Mutating a minibinder against a Thiotrichaceae transcriptional regulator

Target, a transcriptional regulator from Thiotrichaceae: MRTLTISLMDSQSAMRDMRQSAIRAWKTGEYQDEALTYATPAQLFKVFTLERWEIIACLQQQAKPISLLELSRLLGVSTQHLQEDLDVLLAEGVVERNANGISTPYAAIHTDFTLKKAA

Starting binder, 92 residues: MEKYKSDPKALLAILSELEEKVKNKEDDYNEEVESEFAREINSIFDFLKKYPDKFSPVIFALSGPLEKLGNNPKFVLEKLQVLIEILKDYLK

The binder's third and fourth helices lay against a target helix bearing Met15, Met18, Arg19, Ala22 and Trp26, with the third also reaching target Tyr31, Glu34, Leu36 and Glu92. All structures and binding effects were computed, not measured. The starting binder was the first baseline.

The K54A/L62I design was predicted to bind far less tightly than the baseline. Binder Lys54 had rested against target Trp26, and Leu62 against Met18 and Ala22. No reliable pose emerged, so the loss of lysine's long chain could not be separated from the change in branching at 62.

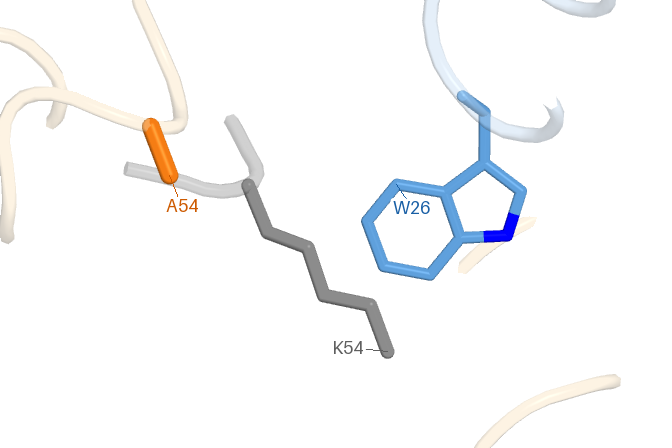
K54A laid onto the earlier pose beside target Trp26, with the old side chain gray, the new orange and target residues blue. Each close-up shows one of several predicted models, with close polar atoms joined by dashes; some don't hold up in repeat predictions, and the text doesn't count them.

With K68R/I86Q, predicted affinity fell sharply. Binder Lys68 had formed a salt bridge with target Glu92, and Ile86 had packed against Ala22 and Trp26. The complex could not be modelled with confidence. Arginine kept the charge, whereas glutamine brought a polar amide to a hydrophobic patch, a plausible cost.

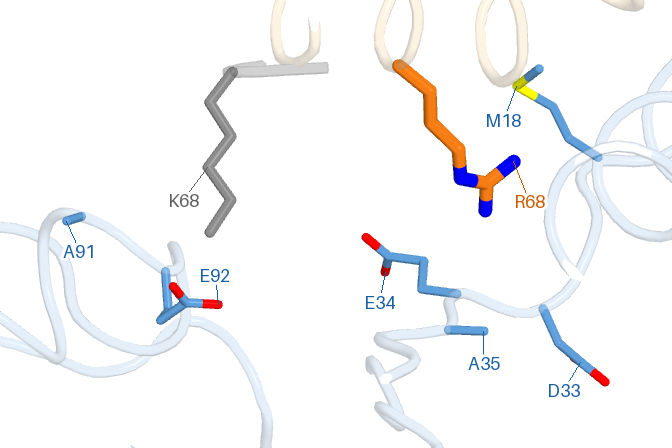
K68R laid onto the earlier pose near target Glu34 and Glu92.

The binder carrying F55V/K68V/E78H underperformed the baseline in computed binding. Binder Val55 lost phenylalanine's contact with target Trp26, and Val68 touched Leu36 and Glu92 without a salt bridge. His78 hydrogen-bonded to the target Met15 backbone but gave up glutamate's pairing with Arg19. The new contacts apparently did not repay these losses.

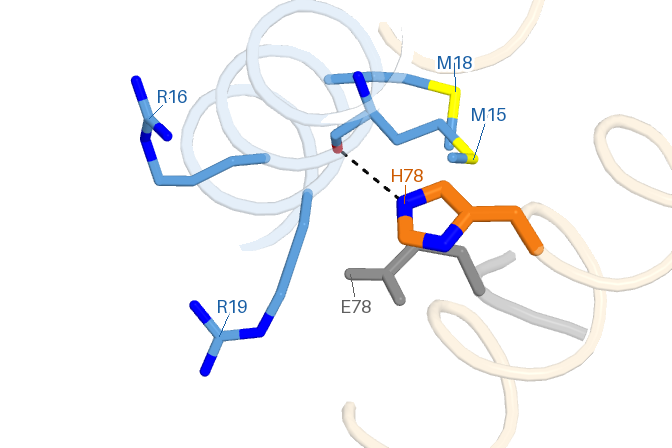
E78H with target Met15, Met18 and Arg19.

According to the model, F75S/D89E greatly decreased binding. Binder Phe75 had covered target Ala14, Met15 and Met18, while Asp89 had hydrogen-bonded to Trp26. There was no dependable pose. Serine could hardly replace a ring on that nonpolar surface, though the longer acid at 89 may also have mattered.

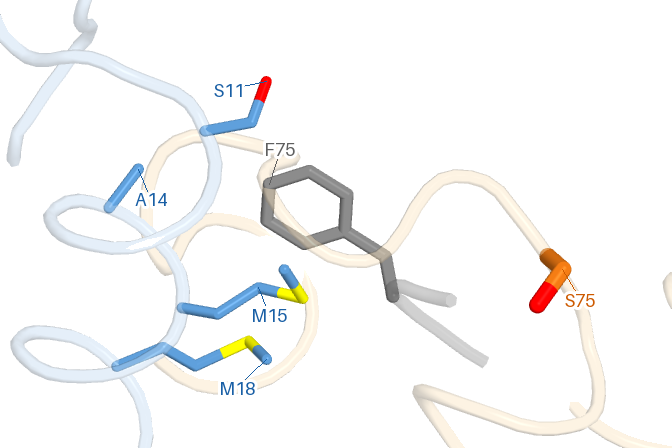
F75S laid onto the earlier pose near target Ala14, Met15 and Met18.

The F60Q/L69K/I86V design was expected to bind more tightly, and became the baseline. Binder Gln60 kept phenylalanine's contacts with target Tyr31 and Glu34, perhaps suiting these polar neighbours better. Val86 still met Trp26 but no longer Ala22, and position 69 made no lasting contact before or after. Binder Lys68 lost its salt bridge, so the contacts did not readily explain the gain.

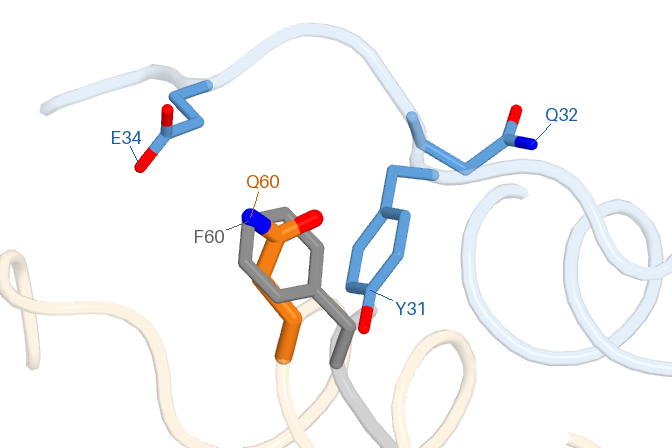
F60Q with target Tyr31, Gln32 and Glu34.

Once the binder carried K54M/P57D/Q60L, its computed affinity dropped steeply. Binder Lys54 had touched target Trp26, Pro57 the Gly29 to Tyr31 loop, and Gln60 both Tyr31 and Glu34. The new pose was unresolved. An aspartate near target Glu30 might have been repelled, but any of the mutations could have contributed.

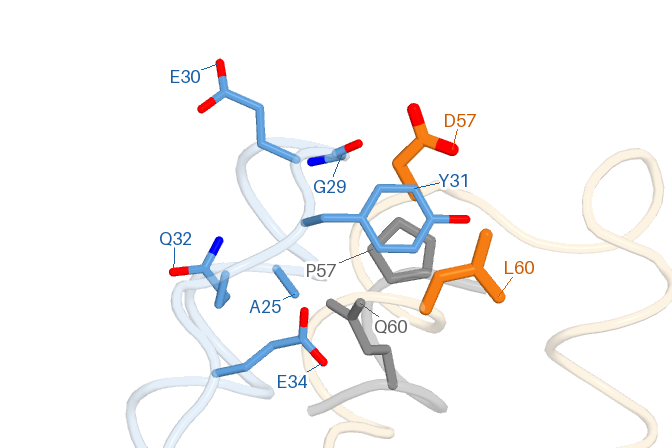
P57D/Q60L laid onto the earlier pose near target Glu30, Tyr31 and Glu34.

The E67K/K68Q variant matched the baseline in predicted binding and was not kept. Neither binder position had been in steady contact with the target. Lys67 now reached target Glu92, while Gln68 only grazed Ser11, Thr37 and Tyr38, evidently too little to matter.

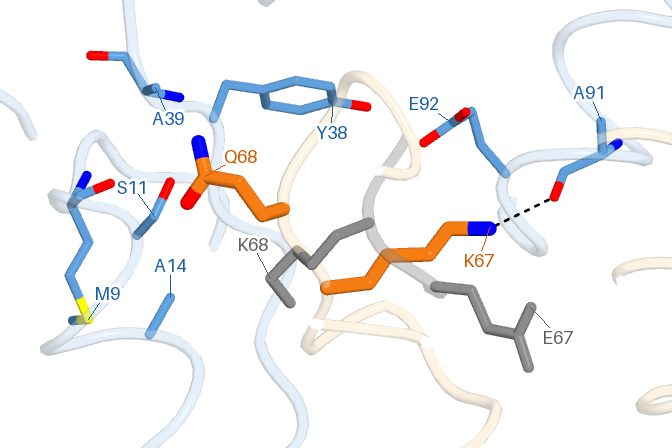
E67K/K68Q near target Ser11, Tyr38 and Glu92.

In the model, K74P/V82S weakened binding severely. Binder Lys74 had lain against target Met15, and Val82 against Arg19. No trustworthy pose was found. Proline may have distorted the fourth helix, and serine offered less nonpolar surface to arginine's long stem.

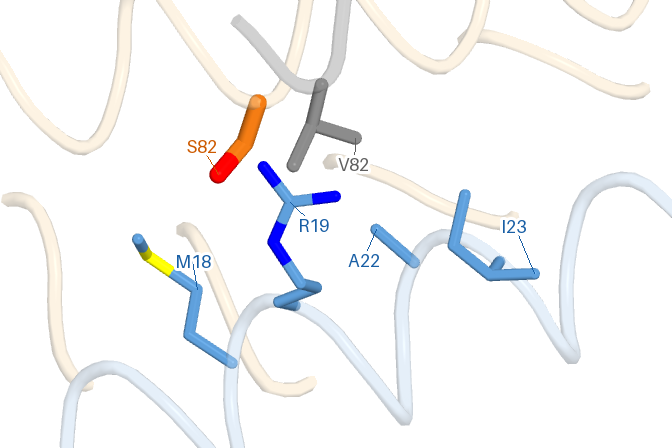
V82S laid onto the earlier pose near target Arg19 and Ala22.

The E67K/K68Q/K79I design was predicted to bind more tightly and became the baseline. Binder Ile79 packed against target Met18, as lysine had. Previously without steady contacts, binder Gln68 now met target Leu36 and Lys67 brushed Leu90 and Ala91. Binder Pro65 also reached Met18, and Lys69 hydrogen-bonded to target Thr37. Since E67K/K68Q alone had been neutral, K79I made the difference in this background, probably because an uncharged, hydrophobic side chain suited the methionine.

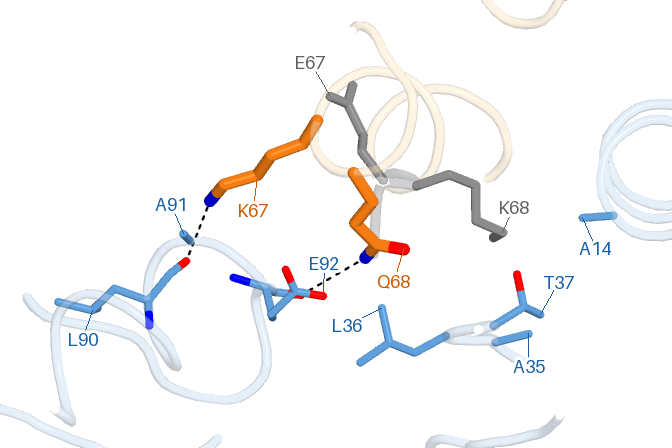
E67K/K68Q near target Leu36, Leu90 and Ala91.

With V58W/P65T/E85I in place, expected affinity fell. Binder Trp58 added target Ala22 to valine's contacts with Ala25 and Trp26, and Thr65 stayed on Met18. Ile85, however, could not keep glutamate's salt bridge to target Arg19. Binder Gln81 gained a hydrogen bond to that arginine, but Lys69 lost one to Thr37 and Phe75 left Met18. Extra bulk apparently did not compensate.

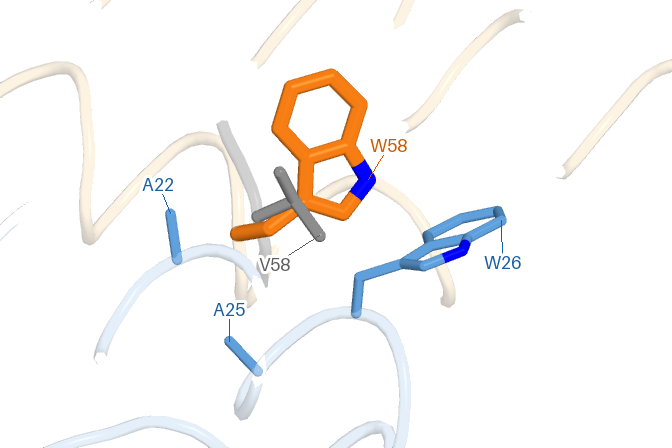
V58W with target Ala22, Ala25 and Trp26.

The binder bearing N72T/K74R fell short of the baseline in modelled binding. Binder Arg74 touched target Met15 as lysine had, but Thr72 lost asparagine's hydrogen bond to Ser11. Binder Lys69 also let go of target Thr37, suggesting that these polar contacts helped secure this end of the interface.

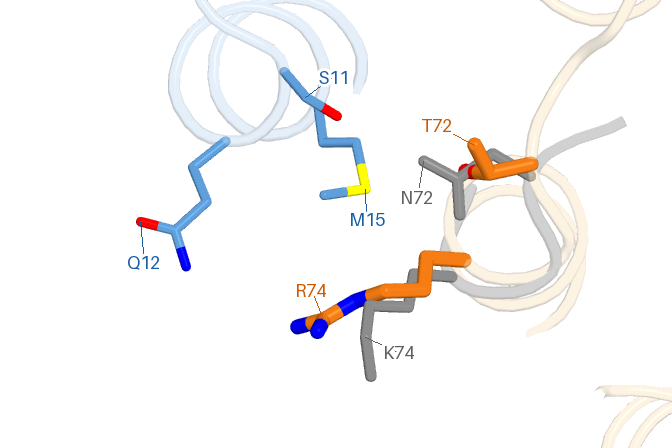
N72T/K74R near target Ser11 and Met15.

The model indicated that P57E/V86K greatly reduced binding, and gave no reliable pose. Binder Pro57 had fitted against the target loop containing Glu30, and Val86 against Trp26. As before, an acid at 57 and a polar residue at 86 each accompanied a large loss, though neither was tested alone.

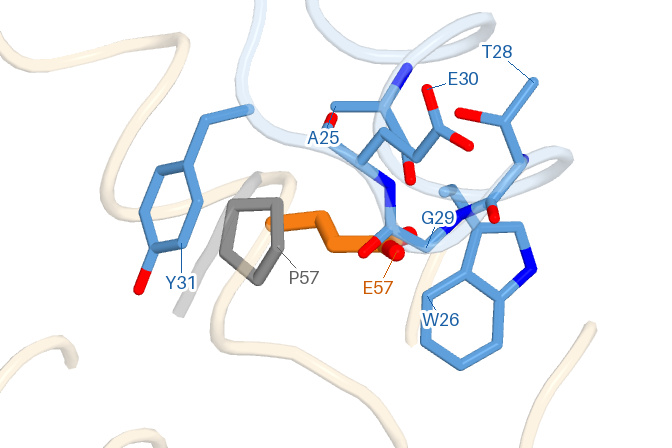
P57E laid onto the earlier pose near target Gly29, Glu30 and Tyr31.

The D89S/Y90F design was expected to bind about as tightly as the baseline, and was set aside. Binder Ser89 kept the hydrogen bond to target Trp26 and also packed against it, while Phe90 preserved the ring contact. Neither aspartate's charge nor tyrosine's hydroxyl seemed essential.

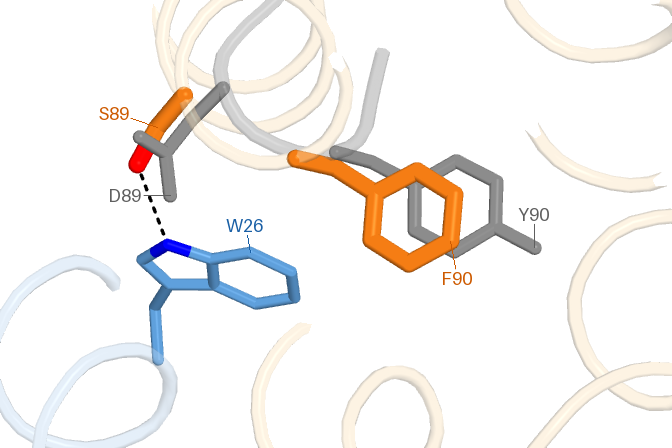
D89S/Y90F with target Trp26.

When the binder carried F55Y/Q60I/Q68E, predicted affinity fell a long way. Binder Tyr55 lost target Trp26 and Glu68 lost Leu36, while Ile60 kept Tyr31 and added Glu34. Binder Leu48 and Lys54 made new contacts with Trp26, but Lys69 released Thr37 and Phe75 left Ala14. An acid at 68, near target Glu92, may have been unfavorable.

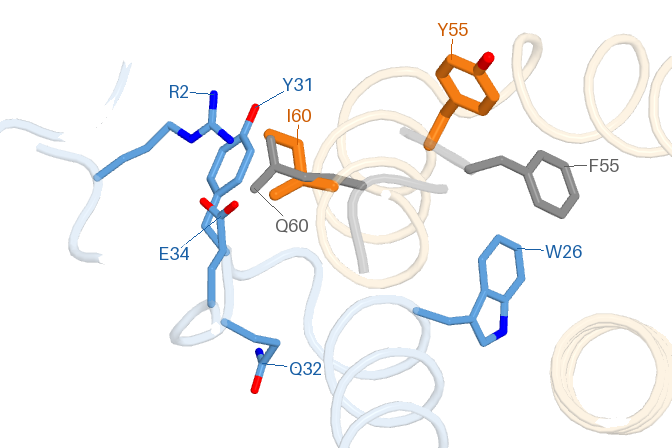
F55Y/Q60I near target Trp26, Tyr31 and Glu34.

The S56A/A61I variant outperformed the baseline in computed binding and replaced it. Binder Ala61 had touched only target Ala22, whereas isoleucine also reached Ser21, Gln32 and Glu34. Binder Ala56 loosened serine's contact with Tyr31, Pro57 left Gly29, and Gln60 gained target Arg2. Better filling of the space at 61 was the likeliest explanation, although the mutations were not separated.

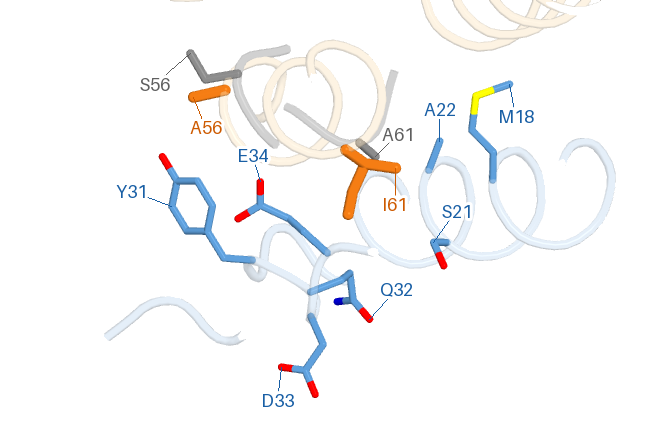
S56A/A61I near target Ser21, Ala22, Tyr31, Gln32 and Glu34.

According to the model, K67L/E78I/V82A decreased binding markedly. Binder Ile78 kept target Met15 and Met18 but had only packing to offer Arg19, in place of a salt bridge, and Ala82 scarcely reached that arginine. Position 67 moved from target Ala91 and Gly93 to Thr37 and Tyr38, while binder Gln68 lost Leu36 and its hydrogen bonds to Thr37 and Glu92. A new bond from binder Gln81 to Arg19 seemed a poor exchange.

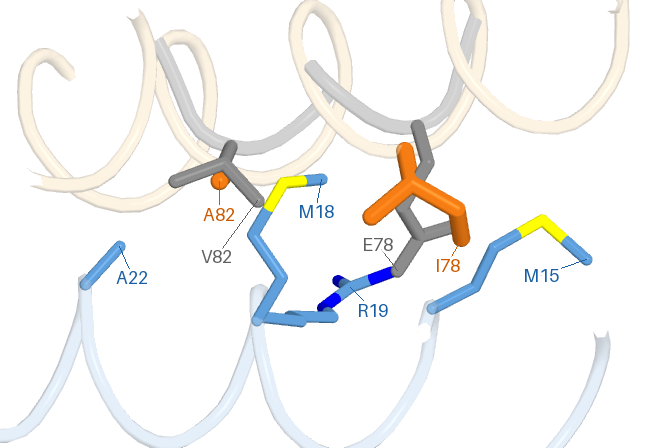
E78I/V82A with target Met15, Met18, Arg19 and Ala22.

The K54A/V58L/Q60Y design was predicted to bind less tightly than the baseline. Binder Ala54 had little hold on target Trp26, and Leu58 traded Ala25 and Trp26 for Ala22. Tyr60 still touched target Arg2 and Tyr31 but lacked glutamine's hydrogen bonds to Arg2 and Glu34. Both thinner packing and lost polar bonds may have contributed.

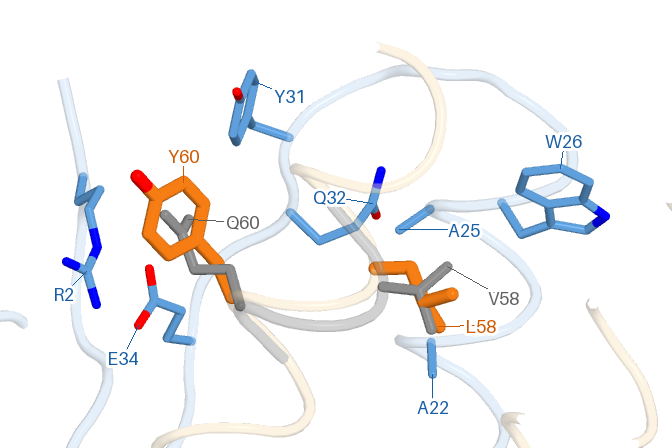
V58L/Q60Y near target Arg2, Ala22, Trp26, Tyr31 and Glu34.

The best design combined S56A/F60Q/A61I/E67K/K68Q/L69K/K79I/I86V. It had a confidently modelled interface and was predicted to bind far better than the starting binder.

Final sequence: MEKYKSDPKALLAILSELEEKVKNKEDDYNEEVESEFAREINSIFDFLKKYPDKFAPVIQILSGPLKQKGNNPKFVLEILQVLIEVLKDYLK

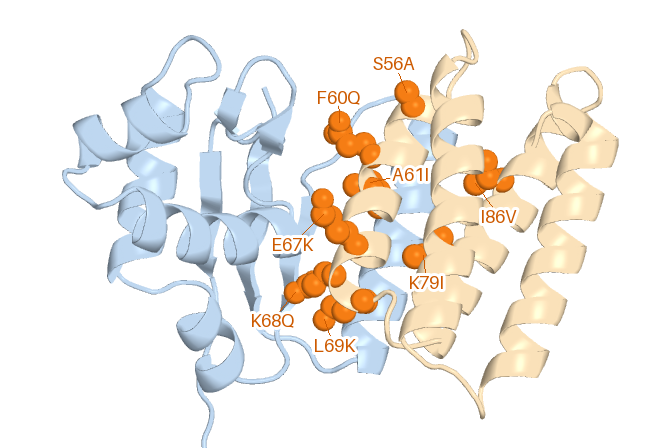
The final complex, with the target pale blue, the binder pale orange and the mutated side chains as orange spheres.

The predictions favored hydrophobic cover for the target helix: binder Phe75, Ile79, Leu62 and Pro65 around target Met18, Ile61 over Ser21 and Ala22, and Phe55, Val58, Val86, an aromatic at 90 and the stem of Lys54 around Trp26. Target Arg19 was best served by binder Glu78 and Glu85, with Val82 alongside. At the edges, the model favored hydrogen-bonding side chains: binder Gln60 for target Arg2 and Glu34, Gln68 for Thr37 and Glu92, Lys69 for Thr37, Asn72 for Ser11, and aspartate or serine at 89 for Trp26.

Designs fared worse in the predictions when they replaced binder Pro57 with an acid, made 86 polar, shrank 75 or 82, or removed an acid facing target Arg19. Those mutations always came with others, so they remain cautions rather than isolated causes.